Side-chain changes in a minibinder against a four-helix bundle protein

The starting design was a 68-residue helical minibinder that laid its first two helices against a four-helix bundle protein from the PVC group of bacteria, possibly one domain of a larger protein. All structures and binding outcomes described here were predicted, and none was measured.

Target: MSSLELAEQMEERFLDFVGRICAVVEALPDTKTGRHISGQLIRCGTSPAPNYAEACAAESRADFTHKLGIVLKELRETRIWLKLVVKTGSMKKSKLEALIGECSELMNIIGASIVTTKANTPPKNRRR

Starting design: VKSKSSSSDRATKKALRMLRRMTDLIVDNGASKSIVEFVIDMLQEYMEKADEELKKKLQELLDQLRKR

A model of the two together, with the target as the first chain:
């Protein structure tokens, strides 16, 4: 599989993740807690997709890892909010287990990409 | 001021394509007004960092959302 095909598969995976986040948000109760969690989840759960798409056209390894860092940060926040949906009793754990798992898997993939890219980056040359 | 169009433009076009796909997905799933408002806010944030060409395309997407 080419790097372009892999990038396209990841974009589809993030888009699917957006759809699943929206489904959670629509299922949350129309309470002060539910509306607050909804706002946070929509913001942090939808932003990984466009940031990943930008990263795929990055001009440098530094730009690439910077954009993936943003993706990773938002996925970490999303995972916390999904766990809070369970902890507050807003949805059953069994309904969110797969989505939390996918969030964790995406975090692992993005984290590994950052590590690999940094390992392959030549040391910065120093000028006298 | 000289425009850097080719590689910055590619990242911008990829982000716009993804934003359009997300917007369509959210609308097709019957999103509540509050979800649409968050998508509008996100698009406006992208518009602030966009060049003039991208701003025009993002405005078209915002206009589509506001018609709903």
């Amino acid at each position: 599989m080419s790097s372009l095909e892999l990038a396209e598969q990841m974009e589809e995976r993030f888009l699917d993740f957006v759809g699943r986040i929206c489904a959670v948000v629509e299922a949350l109760p129309d309470t002060k807690t539910g509306r607050h969690i909804s706002g946070q989840l929509i913001r942090c759960g939808t932003s990984p997709a466009p940031n990943y798409a930008e990263a795929c056209a990055a001009e440098s390894r530094a730009d690439f890892t910077h954009k993936l860092g943003i993706v990773l940060k938002e996925l970490r926040e999303t995972r916390i909010w999904l766990k809070l949906v369970v902890k507050t009793g807003s949805m059953k754990k069994s309904k969110l287990e797969a989505l939390i798992g996918e969030c964790s898997e995406l975090m692992n993939i993005i984290g590994a990409s950052i590590v690999t890219t940094k390992a392959n980056t030549p040391p910065k040359n120093r000028r006298r | 001021v000289k425009s850097k169009s080719s590689s910055s433009d590619r990242a911008t076009k990829k982000a716009l394509r993804m934003l359009r796909r997300m917007t369509d997905l959210i609308v097709d799933n019957g999103a509540s007004k509050s979800i649409v408002e968050f998508v509008i806010d996100m698009l406006q944030e992208y518009m602030e960092k966009a060049d003039e060409e991208l701003k025009k395309k993002l405005q078209e997407l915002l206009d589509q959302l506001r018609k709903r």

On binder helix 1, Met18, Leu19, Met22 and Leu25 covered a largely nonpolar target surface around Leu15, Val18 and Pro50, while Arg21 formed a salt bridge with target Glu12. Ser32, in the binder's loop, hydrogen-bonded to target Glu26. On helix 2, Ile35 and Phe38 met target Ile42, and Tyr46 and Lys49 reached target Glu54. Each mutant was made from the working design, the best up to that point, and compared with it. All substitutions were in the binder.

Ala15→Trp/Met18→Asn gave a large predicted loss, with no reliable bound structure. Ala15 had only grazed target Pro50, Ala53 and Glu54, where tryptophan may not fit. Met18 had lain against target Glu11, Leu15, Ala49 and Pro50, a patch that short, polar asparagine would probably cover poorly.

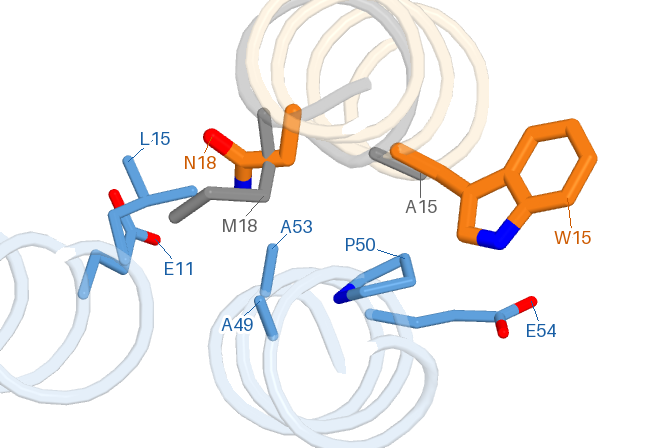
Ala15→Trp and Met18→Asn near target Leu15, Pro50 and Glu54, with old side chains gray, new ones orange and target residues blue. Each close-up shows one of several predicted models, with close polar atoms joined by dashes; some don't hold up in repeat predictions, and the text doesn't count them.

Met18→Arg/Ile26→Tyr/Ser32→His scored far below the working design and could not be placed with confidence. Arginine may have brought charge into the nonpolar patch, tyrosine added bulk where Ile26 touched target Cys22, and histidine removed the hydroxyl available to target Glu26. Any of these could have been responsible.

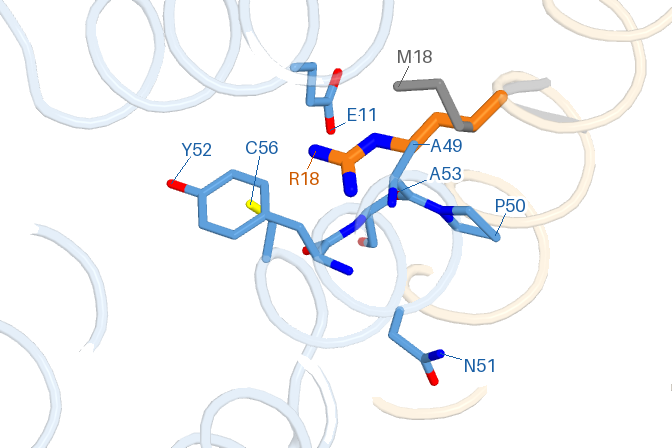
Met18→Arg, overlaid on the earlier pose, near target Glu11, Ala49 and Pro50.

With Ala15→Gly/Phe38→Leu/Lys49→Ser, the modelled interaction was essentially unchanged. Leu38 kept the contacts with target Gly39 and Ile42 and added Ser38, while Gly15 still grazed the surface. Ser49 gave up the salt bridge to target Glu54, suggesting that this pairing was dispensable. The substitutions were not kept.

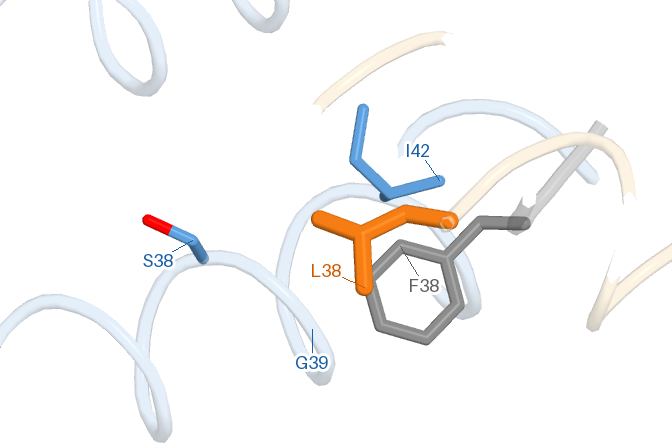
Phe38→Leu beside target Ser38, Gly39 and Ile42.

Met22→Phe/Leu25→Lys/Ile26→Glu made the modelled interaction much weaker, leaving its geometry uncertain. Met22 had fitted among target Leu15, Val18, Thr46 and Pro50, with Leu25 alongside. A rigid ring and two charged side chains plausibly suited this hydrophobic stretch badly.

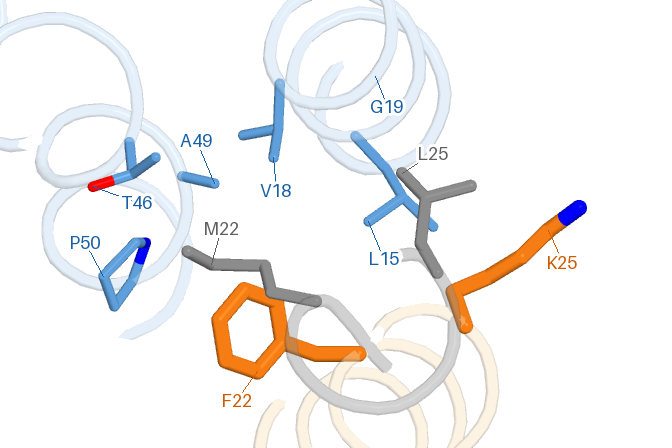
Met22→Phe and Leu25→Lys, overlaid on the earlier pose, near target Leu15, Val18 and Thr46.

Met22→Leu/Leu25→Ala also brought a large predicted loss and no dependable pose. Both positions stayed nonpolar, so hydrophobicity alone seemed insufficient. Branched leucine may not follow methionine's path, and alanine would fall short of Leu25's reach toward target Leu15, Val18 and Gly19.

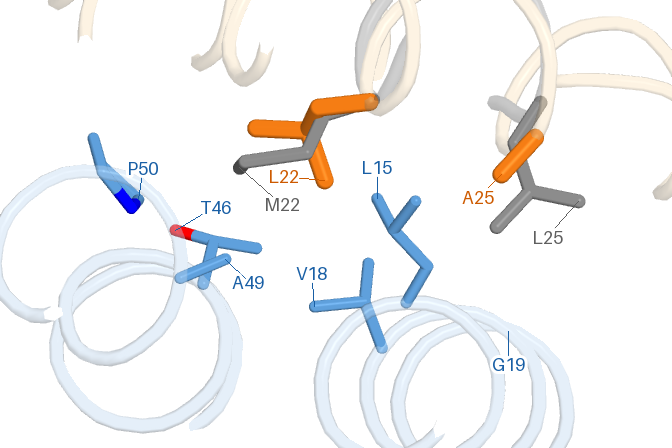
Met22→Leu and Leu25→Ala near target Leu15, Val18 and Pro50.

Ser7→Ala/Ala11→His/Lys67→Ala scored about level with the working design and was set aside. Ala11 had simply rested on target Glu54, whereas histidine hydrogen-bonded to that residue's backbone and to target Asp63. Ala7 loosened the contact with target Glu59, and binder position 67 stayed off the interface. The contacts did not explain why the new bonds brought no net benefit.

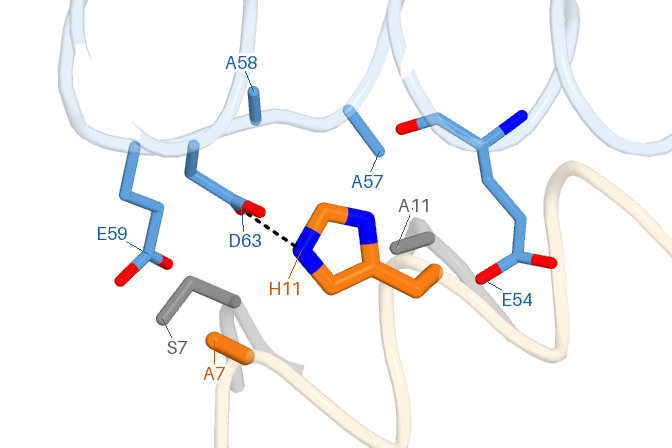
Ala11→His and Ser7→Ala near target Glu54, Glu59 and Asp63.

Ala11→His/Lys14→Ala produced a predicted gain and became the working design. His11 again lay on target Glu54 and hydrogen-bonded to Asp63. Lys14 had leaned on target Ala53 and Cys56 without a salt bridge, and alanine only brushed that area. Trimming the lysine may have complemented the histidine, but neither change was tested alone.

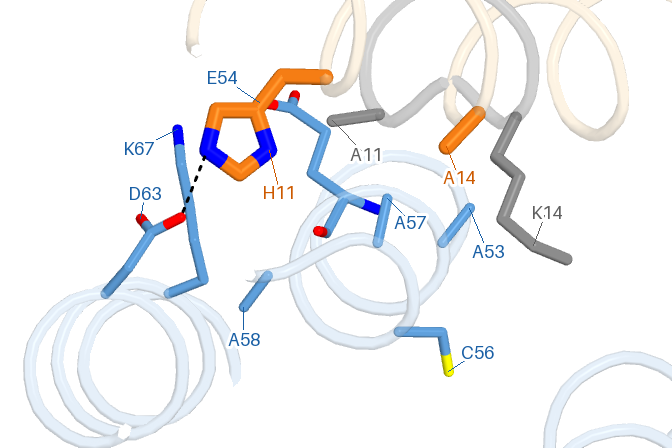
Ala11→His and Lys14→Ala near target Ala53, Glu54, Cys56 and Asp63.

Arg10→His/Arg21→Tyr fell far below the new working design, and no trustworthy complex emerged. Arg10 had paired with target Glu59 and hydrogen-bonded to the backbone of Ala57, while Arg21 paired with target Glu12. Shorter, largely neutral rings would be unlikely to replace those salt bridges.

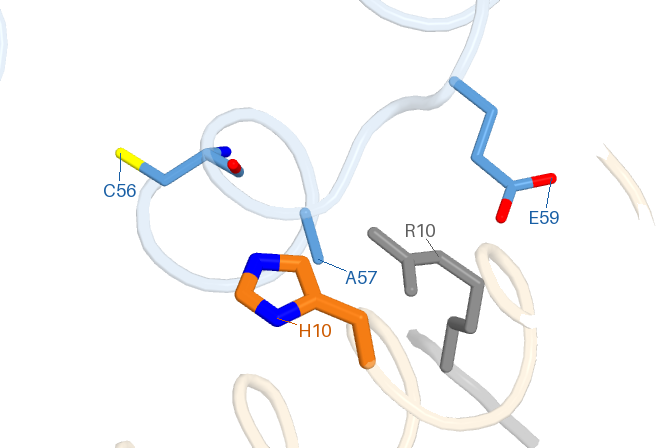
Arg10→His, overlaid on the earlier pose, near target Cys56, Ala57 and Glu59.

For His11→Glu/Leu19→Ile/Arg21→His, the predicted loss was large and the binding mode unresolved. Glutamate would face target Glu54 and Asp63, probably exchanging a hydrogen bond for repulsion. His21 likely gave up the salt bridge to target Glu12, and isoleucine reshaped the side chain that had met target Pro50.

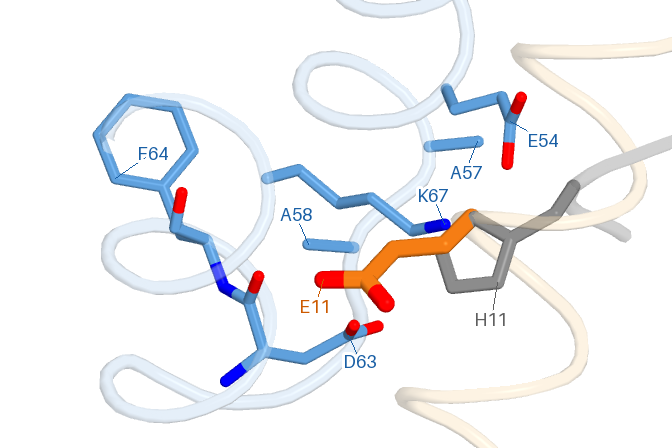
His11→Glu, overlaid on the earlier pose, near target Glu54, Asp63 and Lys67.

Met18→Tyr/Arg21→His/Leu25→Asn greatly weakened the modelled interaction, again without a credible pose. All three original residues had sat around target Leu15 and Val18. The mutant traded a flexible chain for a bulky ring, removed a positive charge and made a nonpolar position polar, so the causes could not be separated.

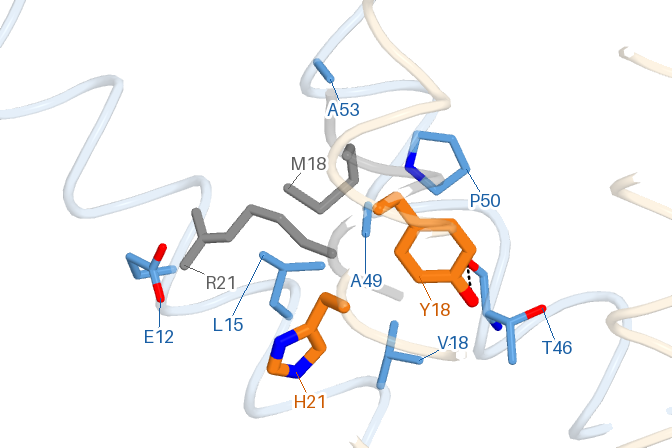
Met18→Tyr and Arg21→His near target Glu12, Leu15 and Pro50.

Ala15→Asn/Leu19→Tyr/Ile35→Tyr scored far lower, with its placement in doubt. Ile35 had nestled among target Cys22, Val25, Glu26 and Ile42, where tyrosine may be too large. The other substitutions could have crowded target Pro50.

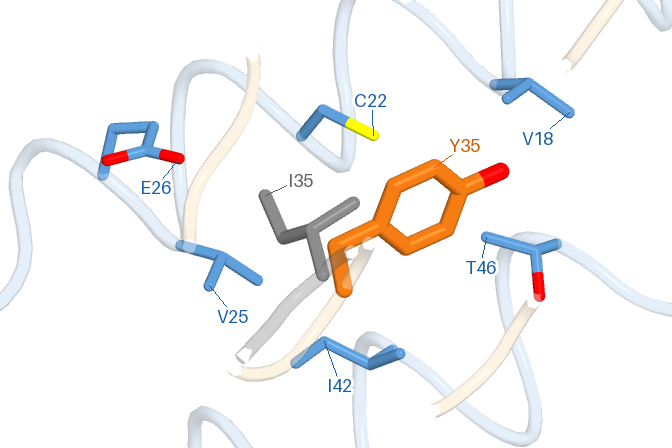
Ile35→Tyr, overlaid on the earlier pose, near target Cys22, Val25 and Ile42.

Ala14→Gly/Met22→Ser/Phe38→Leu gave a plain predicted loss. Ser22 retained target Val18 but no longer reached Thr46 or Pro50, and the binder's hydrogen bonds to target Asp63 and Glu26 disappeared. Leu38 had been tolerated in an earlier combination, pointing tentatively to the shortened residue 22 or to glycine destabilizing the helix.

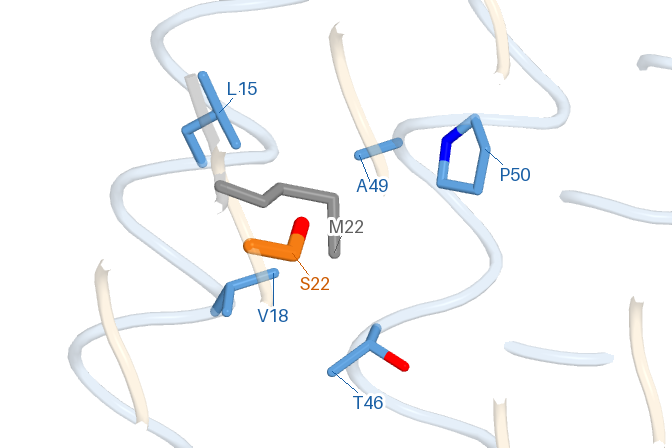
Met22→Ser near target Val18, Thr46 and Pro50.

The modelled interaction with Ala15→Gly/Leu19→Arg/Ile35→Leu was weaker. Arg19 stayed on target Pro50 and gained a salt bridge to Glu54, but the hydrogen bonds from binder Tyr46 to Glu54 and His11 to target Asp63 were lost. Leu35 also let go of target Val25. The new ion pair may have displaced existing interactions rather than adding to them.

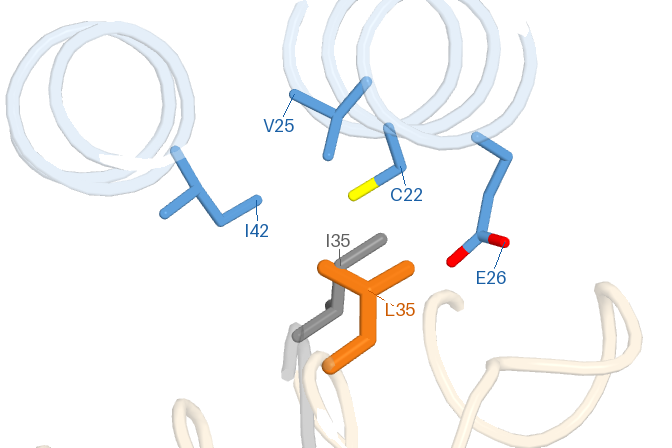
Ile35→Leu among target Cys22, Val25, Glu26 and Ile42.

Ser34→Leu/Glu37→Asn/Phe38→Gln scored above the working design and replaced it. Ser34 had scarcely reached target Ile42, while leucine sat against both Ile42 and Ser38. Gln38 preserved phenylalanine's contacts with target Ile42 and Arg43 and added a hydrogen bond to Thr46. Position 37 had no lasting contact in either form. Fuller nonpolar coverage and the new polar bond may both have helped.

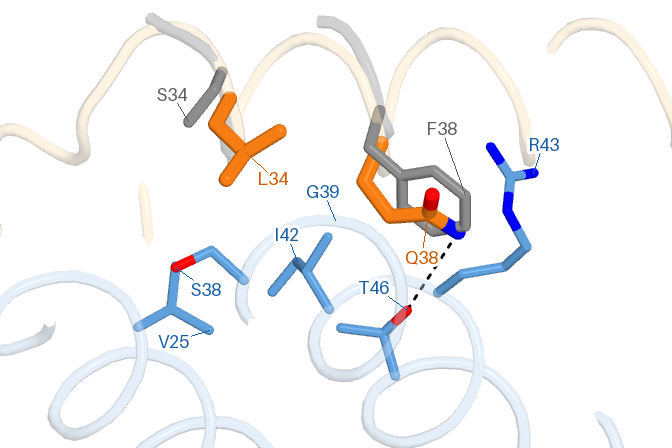
Phe38→Gln and Ser34→Leu near target Ser38, Ile42, Arg43 and Thr46.

His11→Phe/Arg21→Glu/Leu34→Phe led to a steep predicted loss. Phe11 still touched target Glu54, Asp63 and Lys67 but could not make histidine's side-chain hydrogen bonds. Glu21 put a negative charge beside target Glu12, and Phe34 shifted from target Ile42 to Gly39. Charge repulsion and lost polar bonds were plausible causes.

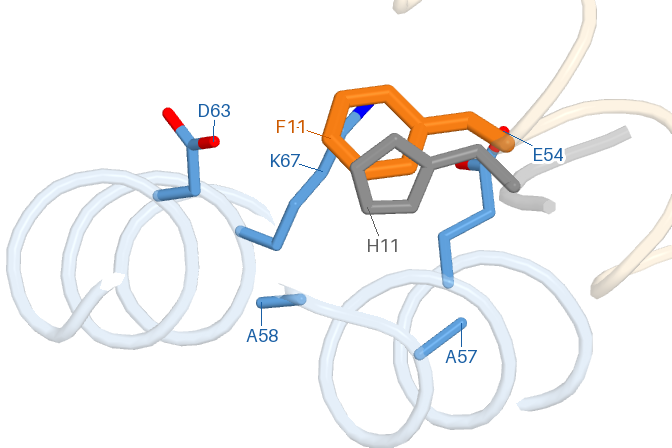
His11→Phe near target Glu54, Asp63 and Lys67.

Tyr46→Arg/Glu48→Ala scored far below the working design. Arg46 touched target Pro50 and replaced tyrosine's hydrogen bond to Glu54 with a salt bridge, while binder position 48 remained off the interface. Farther along helix 2, Leu34 lost target Ile42, and Gln38 stopped packing against target Arg43 and Thr46, suggesting that the helix sat differently.

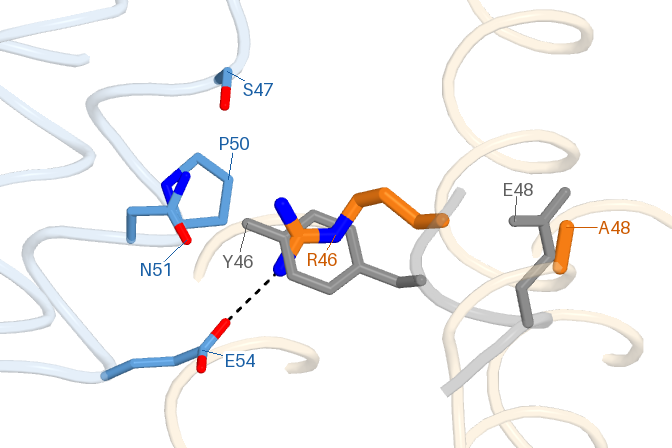
Tyr46→Arg near target Pro50 and Glu54, with the old binder overlaid on the new pose.

Ala14→Arg/Leu19→Phe/Arg21→Lys left the modelled interaction much weaker. Arg14 gained a salt bridge to target Glu11, Phe19 stayed on target Pro50, and Lys21 kept the pairing with target Glu12. These contacts did not account for the outcome, although binder Met42 lost Pro50, perhaps because of the added bulk nearby.

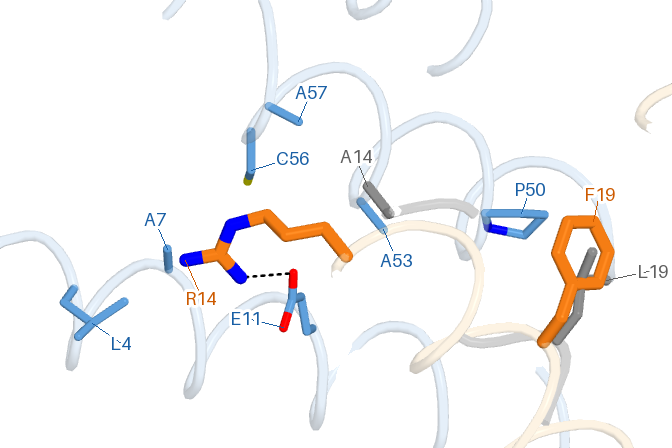
Ala14→Arg and Leu19→Phe near target Glu11, Pro50 and Ala53.

Arg17→Lys/Tyr46→Arg was a large predicted loss. Lys17 did not hold arginine's salt bridge to target Glu11, and Arg46 again paired with target Glu54. Both Arg46 mutants fared badly, which suggested that tyrosine's ring suited this site better than a charge, though each carried another substitution.

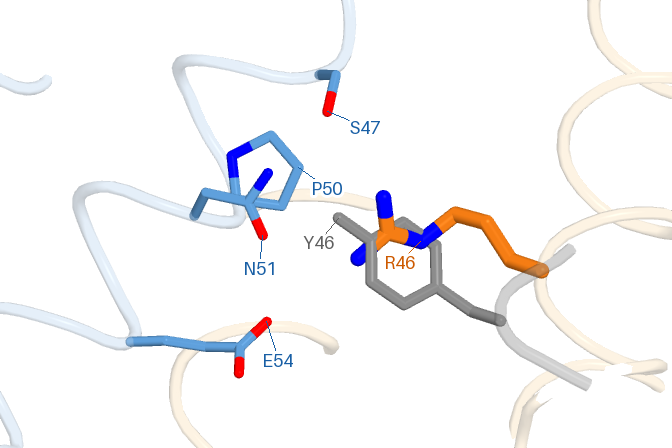
Tyr46→Arg near target Ser47, Pro50 and Glu54, with the old binder overlaid on the new pose.

Arg10→Ile/Leu19→Met/Leu25→Lys scored far lower. Ile10 touched target Ala57 but lost arginine's hydrogen bond to it and the salt bridge to target Glu59, and neighboring His11 lost its bond to the backbone of target Glu54. Met19 kept target Pro50, and Lys25 found target Asp16. That new pairing apparently did not make up for the other changes.

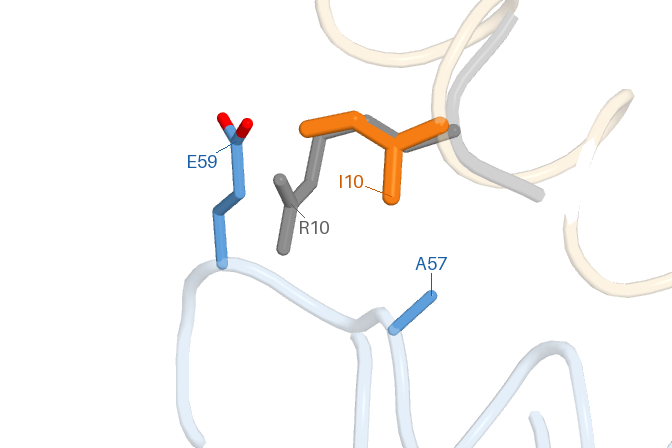
Arg10→Ile beside target Ala57 and Glu59.

The best design overall carried Ala11→His/Lys14→Ala/Ser34→Leu/Glu37→Asn/Phe38→Gln. It scored far above the starting design, and its interface was predicted with confidence.

Final design: VKSKSSSSDRHTKAALRMLRRMTDLIVDNGASKLIVNQVIDMLQEYMEKADEELKKKLQELLDQLRKR

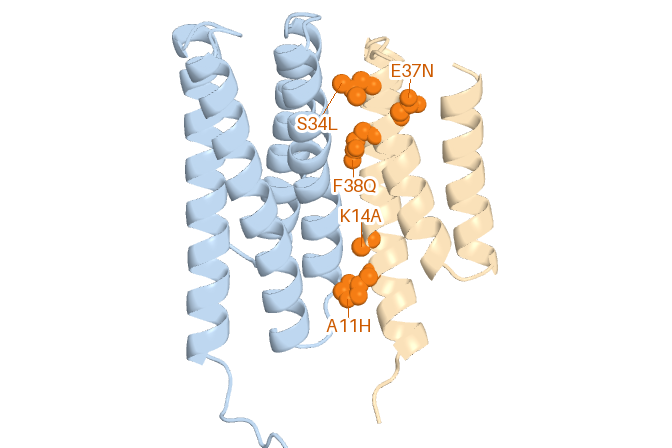
The final complex, with the target pale blue, the binder pale orange and side chains that differ from the start as orange spheres.

The predictions favored a nonpolar center with polar anchors around it, although every mutant combined substitutions and individual preferences remain inferences. Flexible methionines at binder positions 18 and 22 covered target Leu15, Val18, Ala49 and Pro50, supported by Leu19 and Met42. Binder Leu34 and Ile35 supplied medium-sized aliphatic chains around target Ile42, and small residues sufficed at positions 14 and 15.

Around that center, the models favored arginines at binder positions 10, 17 and 21, facing target Glu59, Glu11 and Glu12 respectively. They also favored hydrogen bonds from binder His11 to target Asp63, Ser32 to Glu26, Gln38 to Thr46 and Tyr46 to Glu54. They disfavored combinations that put acids opposite target acids, brought bulky rings or charges into the center, shortened the central side chains, or gained a salt bridge at the expense of established contacts.